# Fitting an antibody to a cyanobacterial transposase domain

The surface this antibody covers is a helix-loop-helix stretch running from I38 to A52, with K46 and R47 in the loop, plus a neighboring patch from K89 to F98. It mixes positive charges, aromatic rings and exposed backbone. The target is a putative transposase helix-turn-helix domain-containing protein from Cyanophyceae, possibly just one domain of it.

Target sequence: MLHKAVQVRLYPSQQQILLAQTFGRARWWWNYALNKSIGTYKQTGKRLGQLALNALLPKLKKAEDTCWLANCYSQVLQATTLNLTTAYKNFFDKRAGFPKFKSK

Starting antibody Fv: VH: QVQLVQSGAEVKKPGASVKLSCKASGYTFTNHIIHWVRQAPGQSLEWLGWINALFDSTQYSQKFQDRVTITRDTSARTSYMELSSLRSGDTAVYFCARQEDNDGGIYLGYWGKGTLVTVSS VL: DIQMTQSPDSLAVSLGERATINCKSSQSLFDSNYGNNDLAWYQQKPGQPPKVLIYWASNRESGVPDRFSASGSGTDFTLTISSLQAADVAVYYCHQSVSPRHTFGQGTKVEIK

Antibody residues are marked VH or VL and numbered sequentially along each chain; all others belong to the target. Every structure and binding change here comes from computation, and none has been checked by experiment.

## VH L54R

VH L54, in CDR-H2, rests against F91 and F98. Arginine here is predicted to strengthen binding, and the candidate becomes the running best.

The new side chain keeps only the F98 contact. VH I106 now meets K46, while VH N31 and N52 lose backbone hydrogen bonds to the target. Arginine can pair favorably with an aromatic ring, but the contacts do not clearly explain the gain.

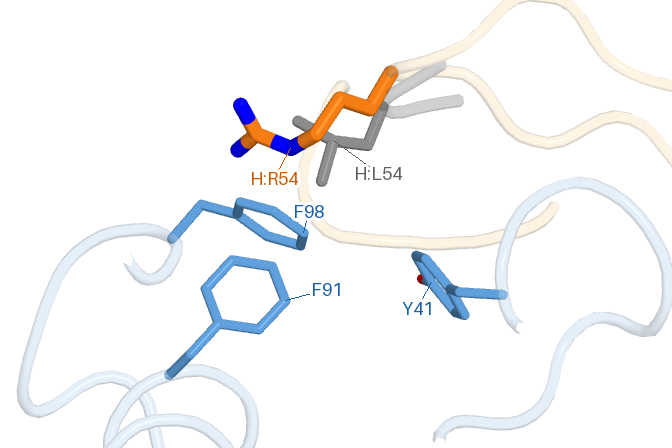
VH L54R near target Y41, F91 and F98, with the old side chain gray, the new one orange and the target blue. Here and below, any dashes link polar atoms that lie close in one sampled model; a bond that most other predictions lack is treated as absent in the text.

## VH D103T/G104D

In CDR-H3, VH D103 forms a salt bridge with K89, and VH G104 grazes R47. Predicted affinity decreases, so the pair is dropped.

Threonine gains a backbone hydrogen bond with R47 but cannot pair with the charge of K89. The new aspartate hardly reaches R47, and VH D101 loses its bridge to that arginine. Lost charge pairing is the likely cost.

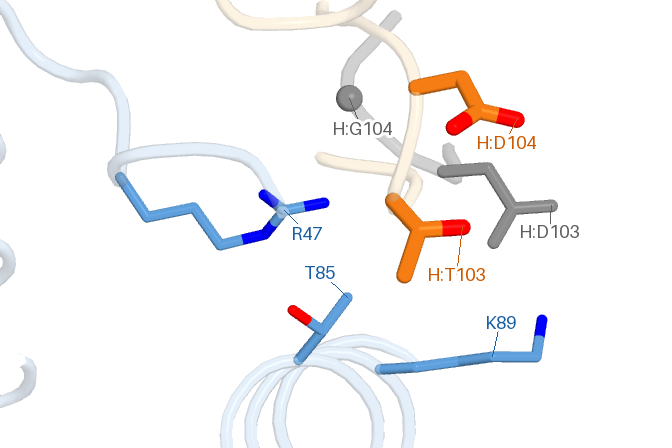
VH D103T/G104D with target R47, T85 and K89.

## VL S32Y

VL S32, in CDR-L1, only brushes L51. Tyrosine leaves predicted binding about the same and is not kept. The ring makes no more contact than serine, suggesting a position at the rim of the interface.

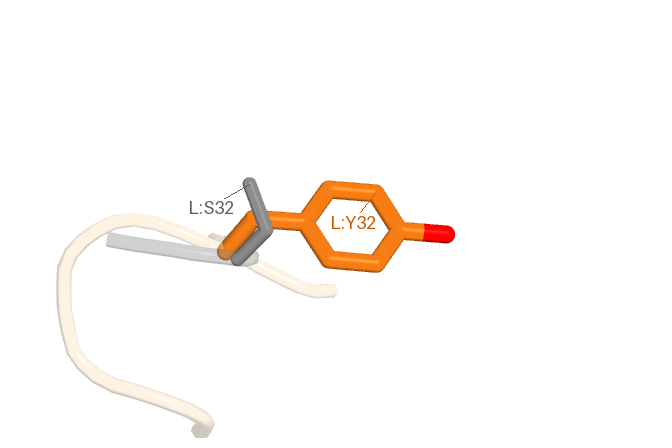
VL S32Y, with no target residue near enough to draw.

## VH N31D/R54P

VH N31 lies against F91, and VH R54 against F98. Predicted affinity holds roughly steady, and the running best stands.

Aspartate keeps the F91 contact, proline has no consistent partner, and VH F55 slips off F98. VH N52 regains its hydrogen bond to the Y41 backbone, which may offset the losses.

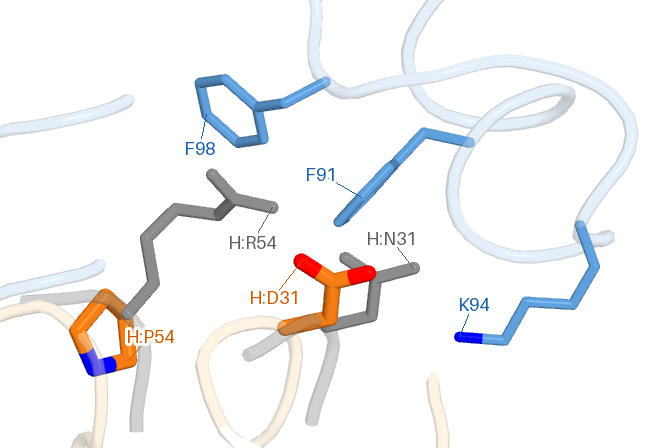
VH N31D/R54P with target F91, K94 and F98.

## VH D101L/D103Y and VL D31S/D38S

All these aspartates form salt bridges: VH D101 with R47, VH D103 with K89, and VL D31 and D38 with K46. Replacing them is predicted to destabilize the complex severely, and the candidate is discarded.

No reliable binding arrangement emerges. Removing so much negative charge opposite a basic surface is the probable cause, though no single substitution can be blamed.

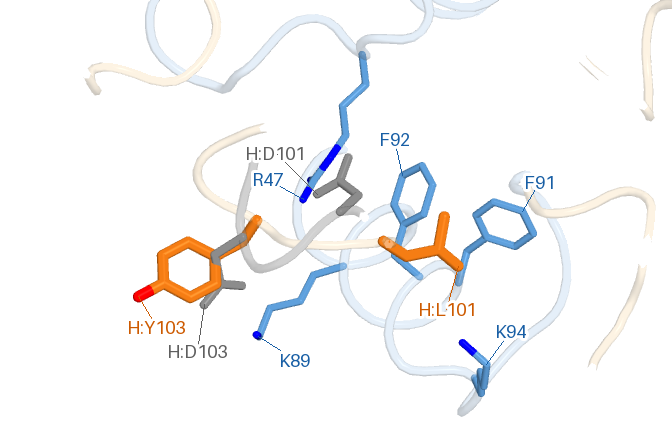
VH D101L/D103Y laid onto the earlier design's pose, with target R47, K89, F91, F92 and K94.

## VH N31D/D101N and VL N33D/V98H

VH N31 touches F91, while VH D101 pairs with R47 and touches F92. VL N33 hydrogen-bonds to the backbone of R47 and G49, and the VL V98 backbone bonds to K46. Predicted binding is essentially unchanged, so nothing carries forward.

VL D33 bonds to the backbone of G49, L51 and A52, but the R47 bridge disappears and VL S97 and H98 give up their bonds to K46. Gains and losses may cancel.

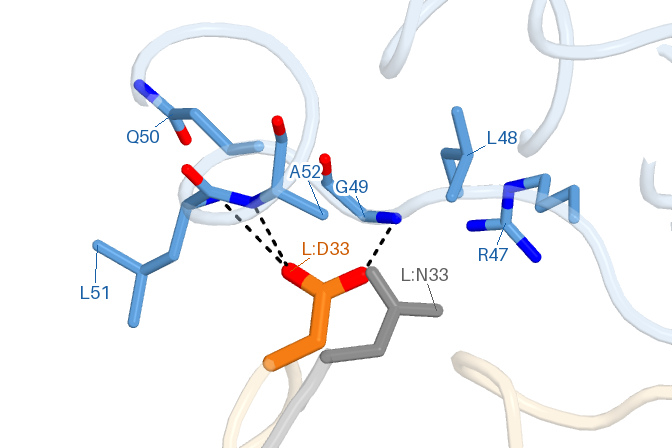
VL N33D with target R47 through A52.

## VH D101N/G104D

VH D101 again starts out paired with R47, which VH G104 scarcely contacts. This combination is predicted to stabilize the complex and becomes the running best.

VH D104 takes over the R47 bridge, VH N101 hydrogen-bonds to the G45 backbone, and VH E100 pairs with K94. The substitutions seem to cooperate: each appeared earlier, in other company, without forming its new bond.

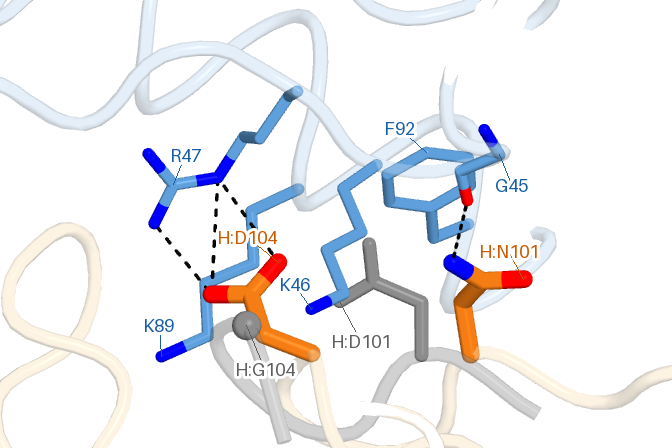
VH D101N/G104D with target G45, K46, R47, K89 and F92.

## VL N33D

VL N33 bonds to the backbone of R47 and G49 and leans on L48. Alone, aspartate is predicted to weaken binding sharply, and it is set aside.

It touches only A52, and CDR-H3 loses its bonds to G45, K89 and K94. Aspartate lacks asparagine's hydrogen-bond donor, but it did bond to this backbone earlier, so its fit probably depends on its surroundings.

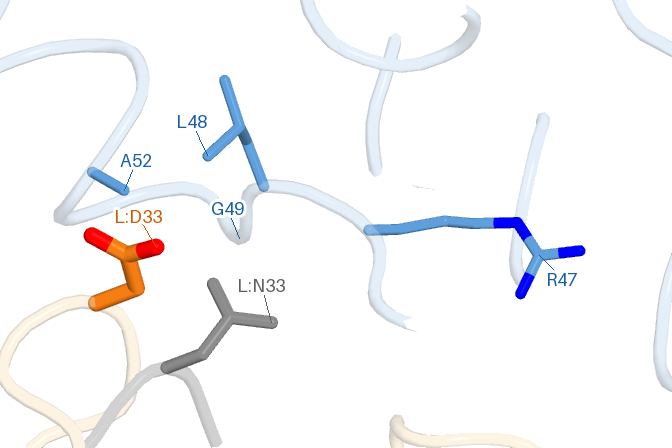
VL N33D with target R47, L48, G49 and A52.

## VH N52S/N102D and VL D31E/Y34W

VH N52 contacts Y41, and VH N102 skims D93. VL D31 pairs with K46, while VL Y34 lies along K46 and R47, bonding to the R47 backbone. Predicted affinity decreases steeply; the running best stays.

VH D102 captures R47, but VH D104 loses it. Tryptophan preserves the backbone bond, while serine drifts from Y41 and the longer glutamate fails to bridge K46. Acid placement appears to matter more than total charge.

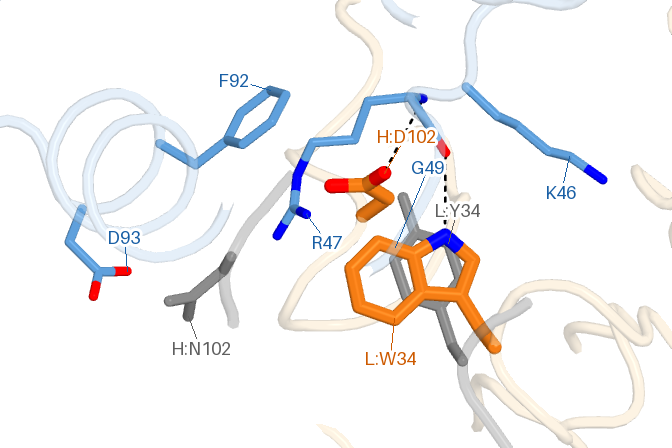
VL Y34W and VH N102D with target K46, R47, G49, F92 and D93.

## VH N31D and VL N33D/Y34K/V98D

VH N31 sits against F91. VL N33 and Y34 hold the backbone around R47, and VL V98 bonds to K46 through its own backbone. Together the substitutions are predicted to strengthen binding, and all join the running best.

VL D98 adds a salt bridge to K46, VL D33 bonds to the G49 and A52 backbone, and VL K34 retains the R47 backbone bond. VH D31 stays on F91, and VH H32 replaces VH E100 at K94. The lysine may help accommodate the adjacent aspartate, but credit belongs to the whole set.

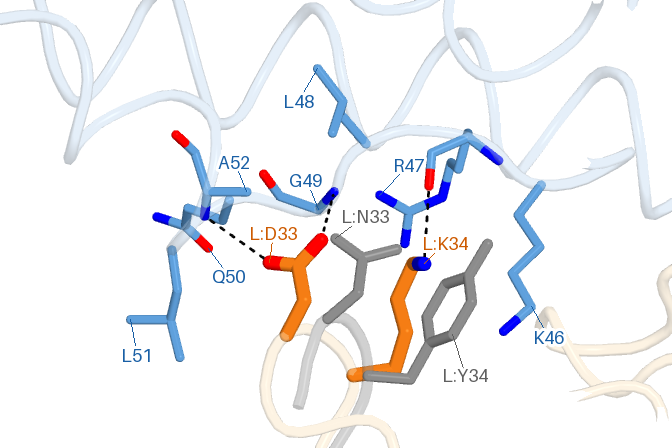
VL N33D/Y34K with target K46 through A52.

## VL D33H

VL D33 now bonds to the backbone at G49 and A52, where a helix begins. Histidine brings a large decrease in predicted affinity and is not adopted.

Only contact with A52 remains. The exposed NH groups at the start of a helix suit a small, negative acceptor, which probably explains why a bulkier ring fares poorly here.

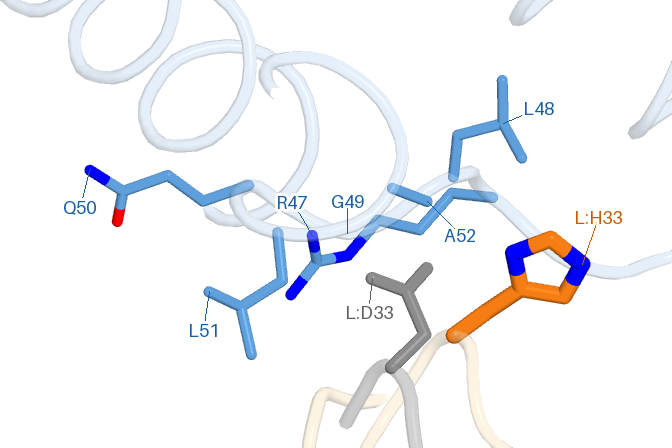
VL D33H with target R47 through A52.

## VH D31N/F55Y/N101D and VL D33N

VH D31 touches F91, and VH F55 nestles among I38, Y41, K42 and F98. VH N101 and VL D33 bond to the backbone at G45 and G49/A52, respectively. The candidate is predicted to destabilize the complex greatly and is dropped.

Those backbone bonds vanish, although VH D101 finds Y41. Tyrosine loses F98, and VH D104 releases R47. Residues that served earlier may no longer suit their altered neighbors.

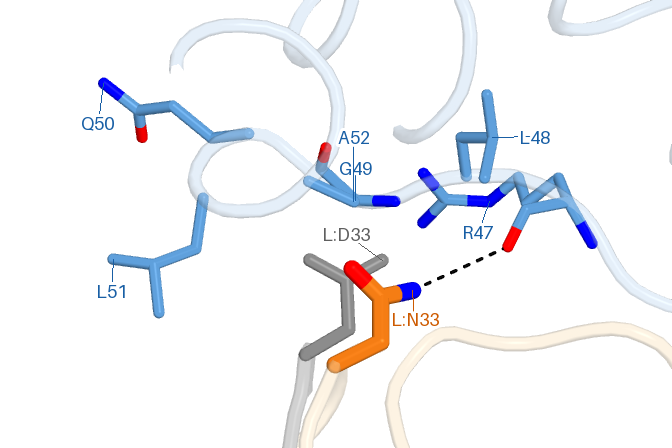
VL D33N with target R47 through A52.

## VH D31K/I33V and VL K34Y/P100V

VH D31 contacts F91, VH I33 covers Y41 and G45, VL K34 holds the R47 backbone, and VL P100 meets T44. Binding is predicted to weaken markedly, leaving the running best in place.

VH K31 gains a bond to the F91 backbone, but VH V33 loses G45 and VH H32 loses K94. Both VL replacements keep those partners. Repulsion from K94 and the shorter VH valine are plausible causes, as is again pairing VL D33 with tyrosine.

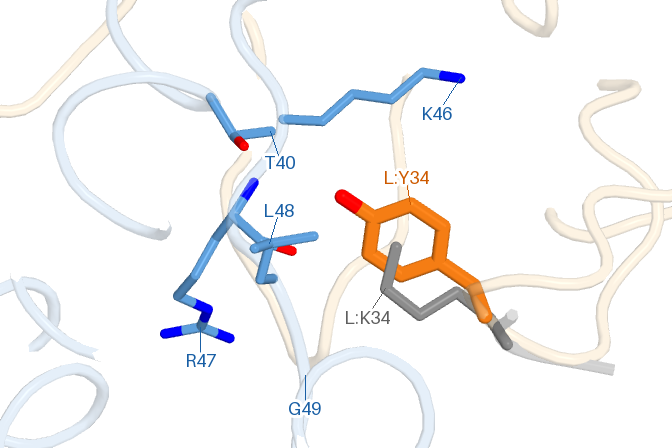
VL K34Y, with the old binder laid onto the new pose, beside target T40 and K46 through G49.

## VH N101L

VH N101 bonds to the G45 backbone and touches F92. With leucine, predicted affinity decreases, so asparagine stays.

Leucine still meets F92, but its hydrocarbon side chain cannot hydrogen-bond, and VH D103 also loses its backbone bond with D93. The position seems to need more than hydrophobic contact.

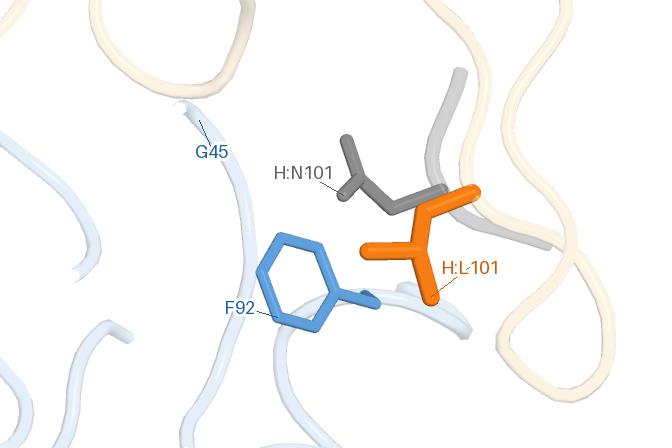
VH N101L with target G45 and F92.

## VH N101S/D103G

VH N101 holds G45, while VH D103 bridges K89 and has a backbone bond with D93. These smaller residues are predicted to weaken binding and are not kept.

Serine touches F92 but appears too short to reach G45. Glycine gives up the K89 bridge, and removing an acid from beside D93 does not seem to compensate.

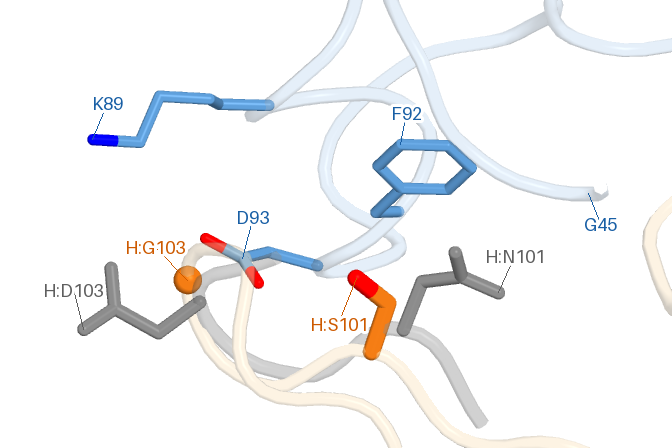
VH N101S/D103G with target G45, K89, F92 and D93.

## The resulting antibody

The best design carries VH N31D/L54R/D101N/G104D and VL N33D/Y34K/V98D. It is predicted to bind far more strongly than the start, with a confidently modelled interface.

Final sequence: VH: QVQLVQSGAEVKKPGASVKLSCKASGYTFTDHIIHWVRQAPGQSLEWLGWINARFDSTQYSQKFQDRVTITRDTSARTSYMELSSLRSGDTAVYFCARQENNDDGIYLGYWGKGTLVTVSS VL: DIQMTQSPDSLAVSLGERATINCKSSQSLFDSDKGNNDLAWYQQKPGQPPKVLIYWASNRESGVPDRFSASGSGTDFTLTISSLQAADVAVYYCHQSDSPRHTFGQGTKVEIK

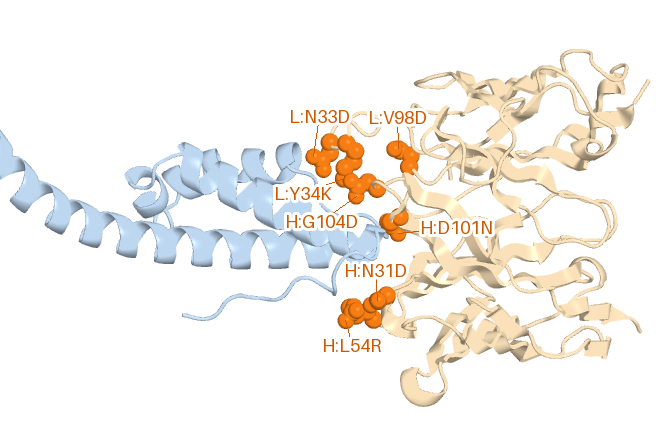
The final complex, with the target pale blue, the antibody pale orange and the changed side chains as orange spheres.

## What this target wants

The predictions favor well-placed aspartates facing the basic residues: VL D31, D38 and D98 around K46, VH D104 at R47, and VH D103 at K89. Exposed backbone suits compact polar side chains, namely asparagine at VH 101 for G45 and aspartate at VL 33 for G49 and A52, the latter favored only in the set that includes VL K34 and D98.

Hydrophobic contact comes from VH I33, W50 and F55 along the first helix and loop, and arginine is favored at VH 54 beside F98. The predictions argue against stripping the acids, lengthening or adding them indiscriminately, putting leucine at VH 101 or histidine at VL 33, and assuming that a substitution will behave the same with different neighbors.